The target was a DUF3347 domain-containing protein from Bacteroidota.

Target sequence: MKALLPLLCLSIFSLASCQSDESDNEATPSTYLKDSYSDDDIGQYMMLKDALVSNNLDVAKEAASMMQIHLDPEMAEDINHSLNVLISSPDMYVARKSFFLMTERYFEYLHHESPLDHEIYLQYCPMAFDNAGAMWLSEDKAILNPYFGDEMLTCGMTTEVLHSSGVSKE

Starting minibinder sequence: MELTVKEEFKQEFSYFQKNLDKTGDPEEAEKKFIDFLYMKFKDNKEEIAELLKERKEAGELKYFKV

Computed backbone of the complex, before any changes:
């Protein structure tokens, strides 16, 4: 009447383990951040972008704070508003949305306010934000999308090139 | 982590479809997405056209014309 214990201990419990040893080791830590960035608004923008590519919210917030230090508060009011939202963001979604809005204003700012001494690429993905599309700026021709992390890392193409005298279209 | 053109297409198409019910202008979004595919994969336009034709025949593209 009391022989139930040994049977209950043996069986089914081990089968519920859904740990898979398949190929999930390929997750990339924060490898898309560079060793150094210029100590100016462009360099901090690129650190911010690369942090979002890397799913690194803490570095994104730090870069946004540093970018603000380099911007003229009067001329960059809309940029700084979006940076404030990013610095306060609770998650990657809010950070990426604020980054997109900031980037739109920053692109216009660069056209009007500062001659560039190197090429900057305007890049675009049509599927960001529920297929509304979004753009970003990069110093690299290679596409590393800041809006999706690993799921859509290479979604994008260059649409414009900015260099020292203004906008070049190809 | 190199994907084939077909694998990249499948990944991007799946994401495009996933958000269609939230898309403000589905016809314009589909047009932009198809234009983007042809521009991004400009060296593989024939393969992209075949993949799009398969999606159209499966009823997964509403506005694309062959």
């Amino acid at each position: 009447m009391k022989a139930l214990l040994p049977l209950l201990c043996l069986s089914i419990f081990s089968l519920a383990s859904c740990q898979s040893d398949e190929s999930d080791n390929e997750a990339t830590p924060s490898t898309y951040l560079k060793d150094s960035y210029s100590d100016d608004d462009i360099g901090q923008y690129m650190m911010l972008k690369d942090a979002l590519v890397s799913n690194n919210l803490d570095v994104a917030k730090e870069a946004a704070s540093m970018m603000q230090i380099h911007l003229d508060p009067e001329m960059a009011e809309d940029i700084n508003h979006s940076l404030n939202v990013l610095i306060s963001s609770p998650d990657m979604y809010v950070a990426r949305k604020s980054f997109f809005l900031m980037t739109e204003r920053y692109f216009e700012y660069l056209h009007h306010e500062s001659p560039l001494d190197h090429e900057i690429y305007l890049q675009y993905c049509p599927m960001a934000f529920d297929n509304a599309g979004a753009m970003w700026l990069s110093e690299d021709k290679a596409i590393l999308n800041p809006y999706f992390g690993d799921e859509m890392l290479t979604c994008g193409m260059t649409t414009e090139v900015l260099h020292s005298s203004g906008v070049s279209k190809e | 982590m190199e994907l084939t053109v077909k694998e990249e297409f499948k990944q991007e198409f799946s994401y495009f479809q996933k958000n269609l019910d939230k898309t403000g202008d589905p016809e314009e979004a589909e047009k932009k997405f198809i234009d983007f595919l042809y521009m991004k994969f400009k060296d593989n336009k024939e393969e992209i056209a075949e993949l799009l034709k398969e999606r159209k025949e499966a009823g997964e593209l509403k506005y694309f014309k062959v």

All structures and mutation effects described here came from computation, and none was measured in an experiment.

## Step 1: Y15I

Y15I left predicted affinity about level with that of the starting design, which served as the first reference. Tyr15, on the binder's first helix, had rested against the target's Met127 and Met152. Isoleucine kept both and also reached target Phe148. This nonpolar patch apparently needed neither the ring nor the hydroxyl of tyrosine, but with no clear gain the mutation was not kept.

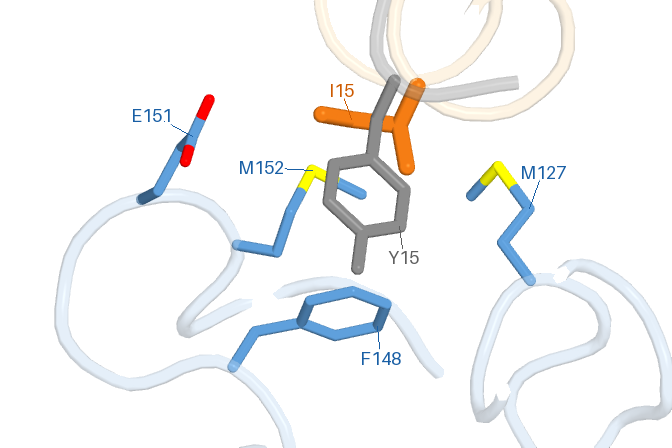
Y15I, with the old side chain in gray, the new one in orange, and target Met127, Phe148, Glu151 and Met152 in blue. Only one of the repeated predictions is pictured each time, with dashes for its possible hydrogen bonds; the text follows the consensus of the predictions, so the two can differ.

## Step 2: T23Y

By the model, T23Y made the design far less likely to bind, and it was dropped. Thr23 sat in a binder loop and formed a hydrogen bond with target Asn131. With tyrosine there, the binder could not be placed reliably on the target. Both side chains carry a hydroxyl, but tyrosine holds it much farther from the backbone, probably too far to preserve that bond.

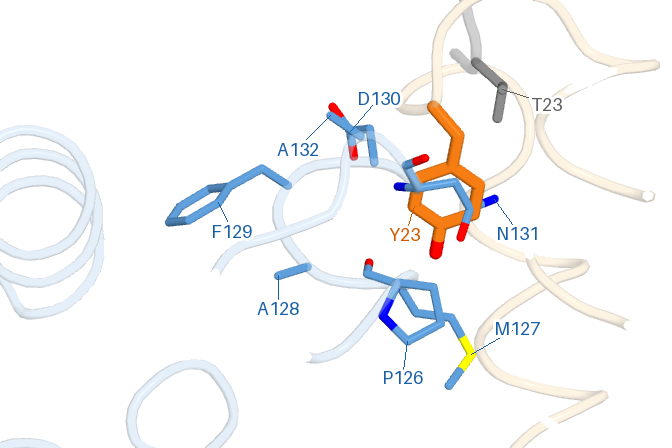
T23Y laid onto the reference pose, beside the target stretch from Pro126 to Ala132.

## Step 3: Y15R

Y15R was expected to reduce affinity sharply, so the reference stood. Where binder Tyr15 had lain against target Met127 and Met152, the arginine variant gave no trustworthy binding arrangement. A plausible reason is that methionine side chains offer a charged group little to replace the water it sheds on entering an interface.

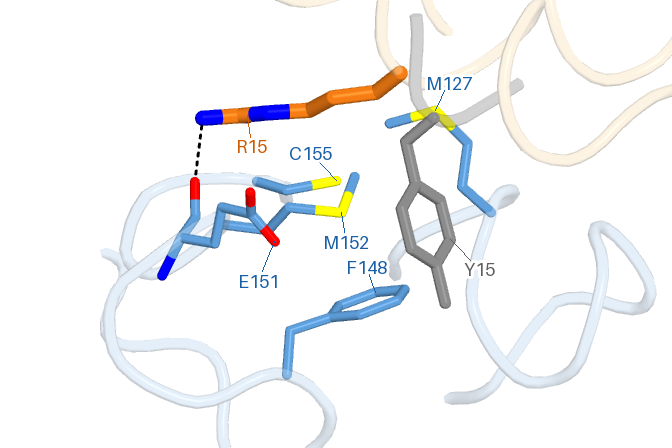
Y15R with target Met127, Phe148, Glu151, Met152 and Cys155.

## Step 4: T23F

With T23F, the model found binding much less likely, and threonine stayed. Phenylalanine has no side-chain group able to reproduce the hydrogen bond from binder Thr23 to target Asn131, and the variant's position on the target was uncertain. Taken with the tyrosine result, this suggested that a large ring suited the loop poorly, with or without a hydroxyl.

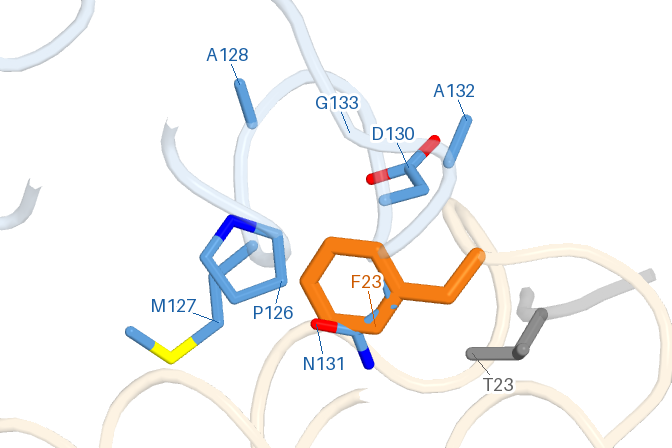
T23F superimposed on the reference pose, near target Met127, Asp130, Asn131 and Ala132.

## Step 5: Q11N

Q11N made no appreciable difference to expected affinity and was not adopted. The mutation shortened a side chain on the binder's first helix by one carbon while preserving its amide. Neither glutamine nor asparagine touched the target consistently, so there was presumably little to lose or gain.

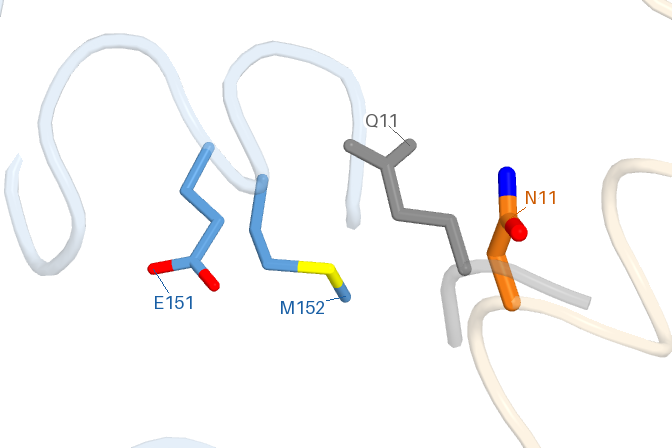
Q11N beside target Glu151 and Met152.

## Step 6: F36W

A large drop in predicted affinity followed F36W, which was rejected. Phe36, on the binder's second helix, had nestled against target Pro126, Gly156 and Met157, whereas the tryptophan variant had no dependable placement. Because glycine lacks a side chain, a ring can approach its backbone closely, and such a fit may have left no room for the larger indole.

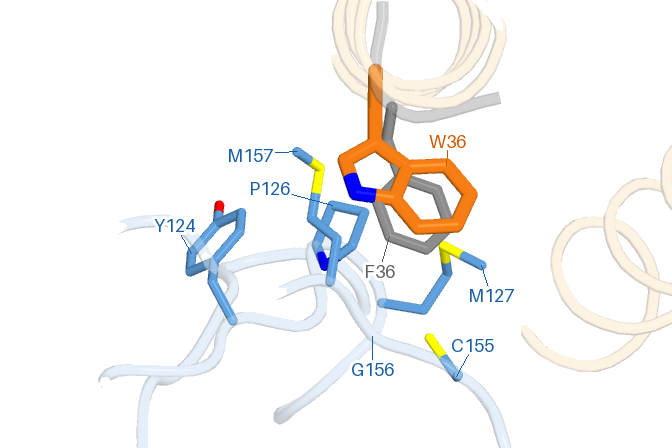
F36W among target Tyr124, Pro126, Met127, Cys155, Gly156 and Met157.

## Step 7: Y15D

The Y15D variant was less likely to bind, by the model, and was set aside. Its pose was too uncertain to show what replaced the contacts of binder Tyr15 with target Met127 and Met152. Aspartate is short and negatively charged, a poor cover for methionines. Since arginine had also lost ground, the position seemed to disfavor charge of either sign.

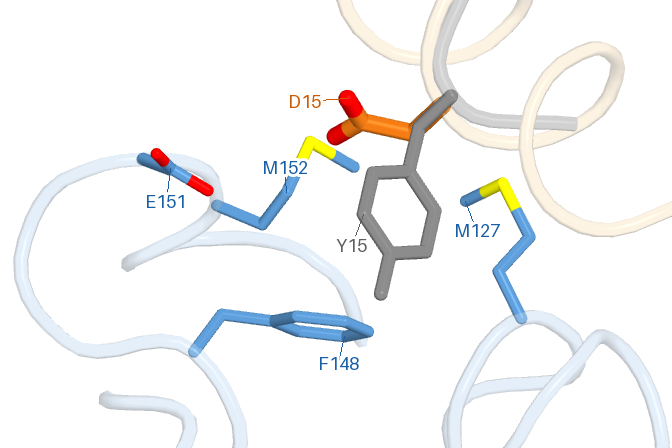
Y15D laid onto the reference pose, with target Met127, Phe148, Glu151 and Met152.

## Step 8: F33I

F33I was expected to enhance affinity, and the variant became the new reference. On the binder's second helix, Phe33 had leaned on target Met127, and Ile33 did the same, so the contacts alone did not explain the gain. The smaller, branched side chain may have fitted more comfortably between binder and target while keeping the contact hydrophobic.

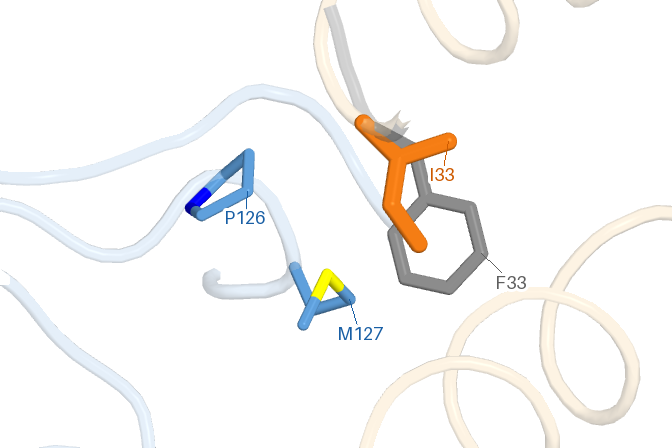
F33I next to target Pro126 and Met127.

## Step 9: T23Y

Made on the reference carrying Ile33, T23Y again greatly reduced predicted affinity and was discarded. Binder Thr23 now lay against target Asn131 as well as hydrogen bonding to it, and tyrosine once more left the complex without a reliable pose. The change at position 33 had evidently not made this loop more tolerant of a ring.

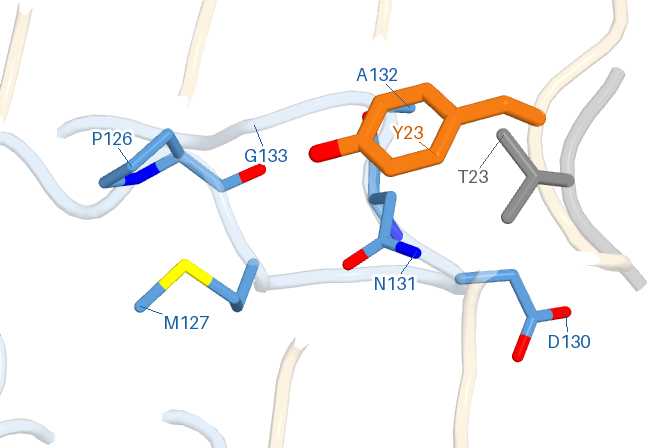
T23Y overlaid on the reference pose, near target Pro126, Met127 and Asp130 through Gly133.

## Step 10: N19Q

N19Q lowered the modelled likelihood of binding and was not carried forward. Asn19, on the binder's first helix, had only grazed target Asp130 and Asn131. The longer glutamine reached target Met127, Phe148 and Met152 and hydrogen bonded to the Met127 backbone, while its own backbone bonded to Asn131.

Other contacts shifted too. Binder Gln11 and Tyr15 gained hydrogen bonds to target Thr154, and binder Glu12 gained one to the backbone of target Gly156. However, Glu12 lost touch with target Met127, and binder Phe16 lost both its packing and its backbone hydrogen bond with target Asn131. Those losses may have outweighed the gains, since a new hydrogen bond often just replaces one made with water.

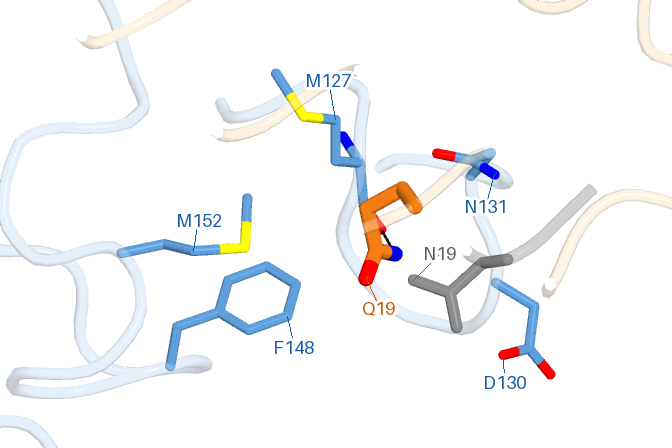
N19Q with target Met127, Asp130, Asn131, Phe148 and Met152.

## Step 11: Y15W

The model rated Y15W about as likely to bind as the reference, which therefore kept its tyrosine. In this background binder Tyr15 touched only target Met152, while tryptophan spread across Met127, Phe148 and Met152. The position could evidently accommodate a large, mostly nonpolar side chain, although the wider coverage brought no clear benefit.

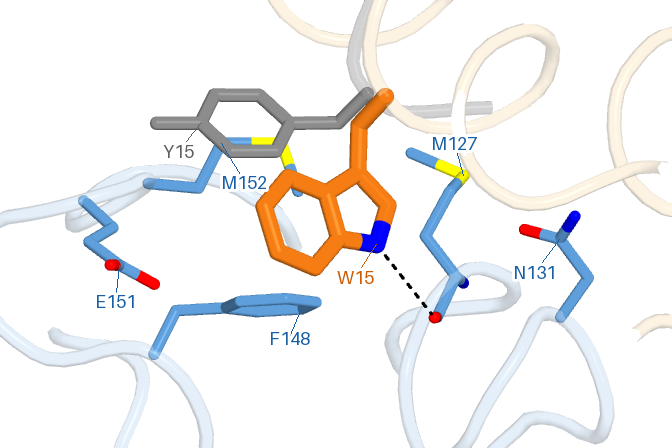
Y15W alongside target Met127, Asn131, Phe148, Glu151 and Met152.

## Step 12: Q11Y

Q11Y was predicted to reduce affinity, and glutamine was retained. In this reference, binder Gln11 rested on target Met152. Tyrosine preserved that contact and added a hydrogen bond to the backbone of target Glu151, so the contacts did not account for the decline. Given that the smaller asparagine had been tolerated earlier, the ring's bulk was one possible cost.

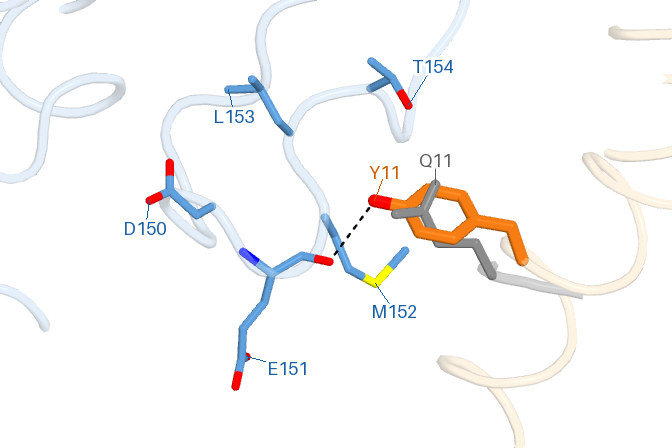
Q11Y beside the target stretch from Asp150 to Thr154.

## Step 13: Y15R

Repeated with Ile33 in place, Y15R left the design far less likely to bind, by the model, and the reference was unchanged. Binder Tyr15 had been in contact with target Met152, but no credible pose emerged with arginine. The same result in two backgrounds strengthened the inference that charge was the difficulty, especially as bulky tryptophan had been accepted.

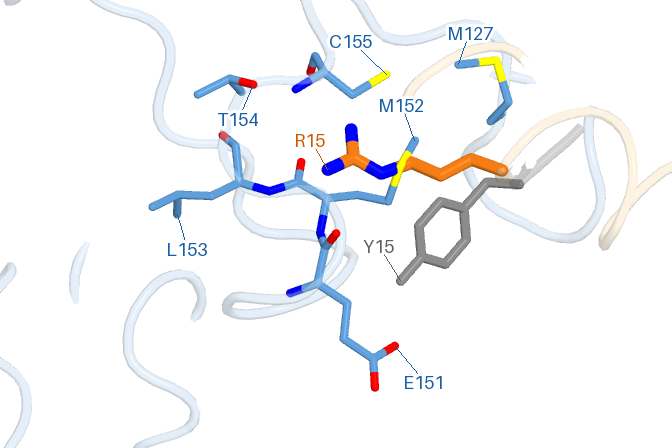
Y15R placed onto the reference pose, with target Met127 and Glu151 through Cys155.

## Step 14: E12M

E12M made binding more likely in the model, and it joined F33I in the reference. Glu12, on the binder's first helix, had lain against target Met127, Met152 and Cys155, and methionine met the same residues. The gain therefore probably came from chemistry: a flexible, uncharged side chain of similar length replaced a carboxylate in largely nonpolar, sulfur-rich surroundings.

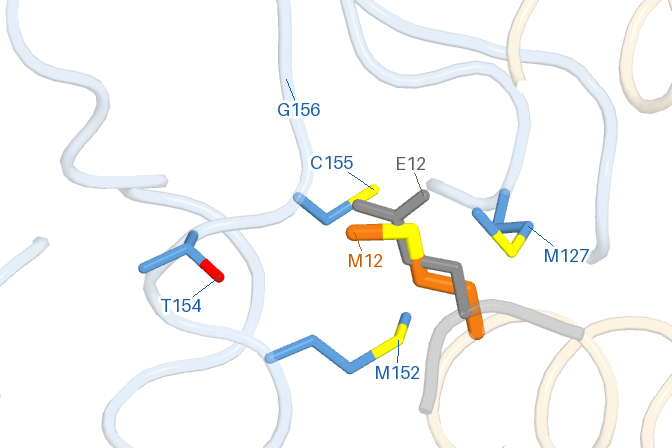
E12M among target Met127, Met152, Thr154, Cys155 and Gly156.

## Step 15: K32F

Expected affinity fell with K32F, so lysine remained. Lys32, on the binder's second helix, had made only glancing contact with target Tyr124 and Ala132, and phenylalanine found no consistent partner on the target. The mutation may have removed a useful polar group while leaving a hydrophobic ring with nothing to cover.

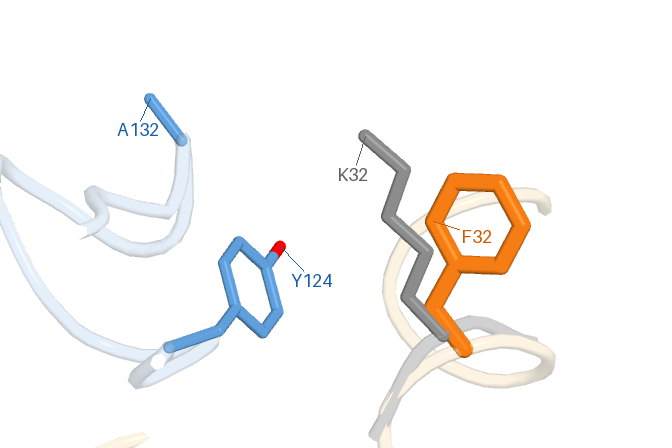
K32F with target Tyr124 and Ala132.

## Step 16: Y15I

On the reference containing Met12 and Ile33, Y15I was expected to enhance affinity, and it was kept. Tyrosine and isoleucine both sat against target Phe148, Glu151 and Met152, and the differences appeared elsewhere. Binder Lys18 gained a salt bridge with target Glu151, and binder Thr23 gained a hydrogen bond to the backbone of target Asp130.

The compact isoleucine may have let the binder settle into these interactions. The same mutation had been neutral in step 1, so its value appeared to depend on the background, though the roles of Met12 and Ile33 in this were not separated.

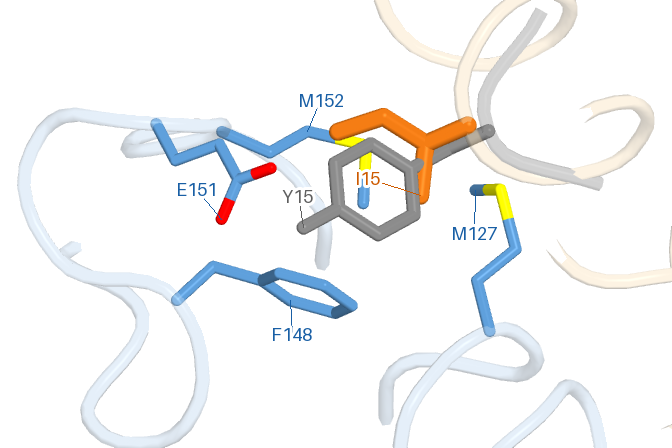
Y15I beside target Met127, Phe148, Glu151 and Met152.

## The resulting design

The best design overall carried E12M+Y15I+F33I and was, by the model, far more likely to bind than the starting design. Its interface was predicted with confidence.

Final sequence: MELTVKEEFKQMFSIFQKNLDKTGDPEEAEKKIIDFLYMKFKDNKEEIAELLKERKEAGELKYFKV

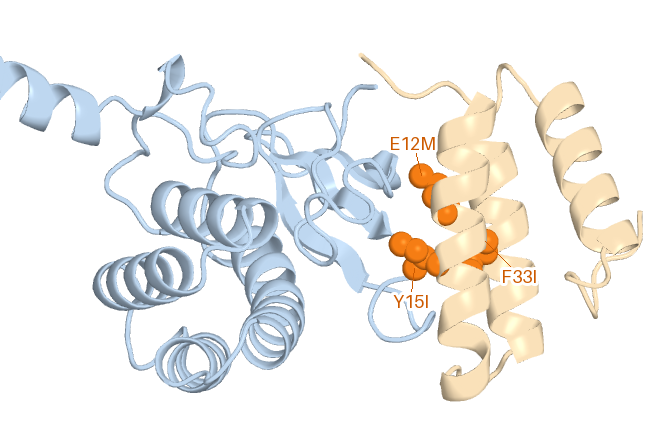
The whole final complex, with the target in pale blue, the binder in pale orange and the side chains changed by E12M+Y15I+F33I as orange spheres.

## What this target wants from a binder

The predictions favored nonpolar side chains over a site formed mostly by target loops, around Met127 and Met152. From the binder's first helix, Met12 covered target Met127, Met152 and Cys155, Ile15 met Phe148, Glu151 and Met152, and Phe16 lay against Met127 and Asn131. From the second helix, Ile33 touched target Pro126 and Met127, Phe36 spanned Pro126 and Cys155 through Met157, and Met39 rested on Met157. The preferred choices were flexible methionine at position 12, compact isoleucine at 15 and 33, and phenylalanine over tryptophan at 36.

Around this core, the favored design made polar contacts. Binder Thr23 hydrogen bonded to target Asn131 and the Asp130 backbone, the backbone of binder Phe16 also bonded to Asn131, and binder Lys18 paired with target Glu151. Binder Glu8 bonded to target Thr154, while binder Gln11, Lys32 and Lys40 bonded to the target backbone. Several of these residues were never mutated, so their importance was inferred from the structure alone.

The predictions argued most strongly against aromatic rings at binder position 23, arginine at 15 and tryptophan at 36. They also disfavored aspartate at 15, tyrosine at 11, glutamine at 19 and phenylalanine at 32. Reaching for extra contacts with a larger side chain did not help in these steps. What the predictions favored was a nonpolar side chain of similar or smaller size where the binder already touched the target's hydrophobic patch.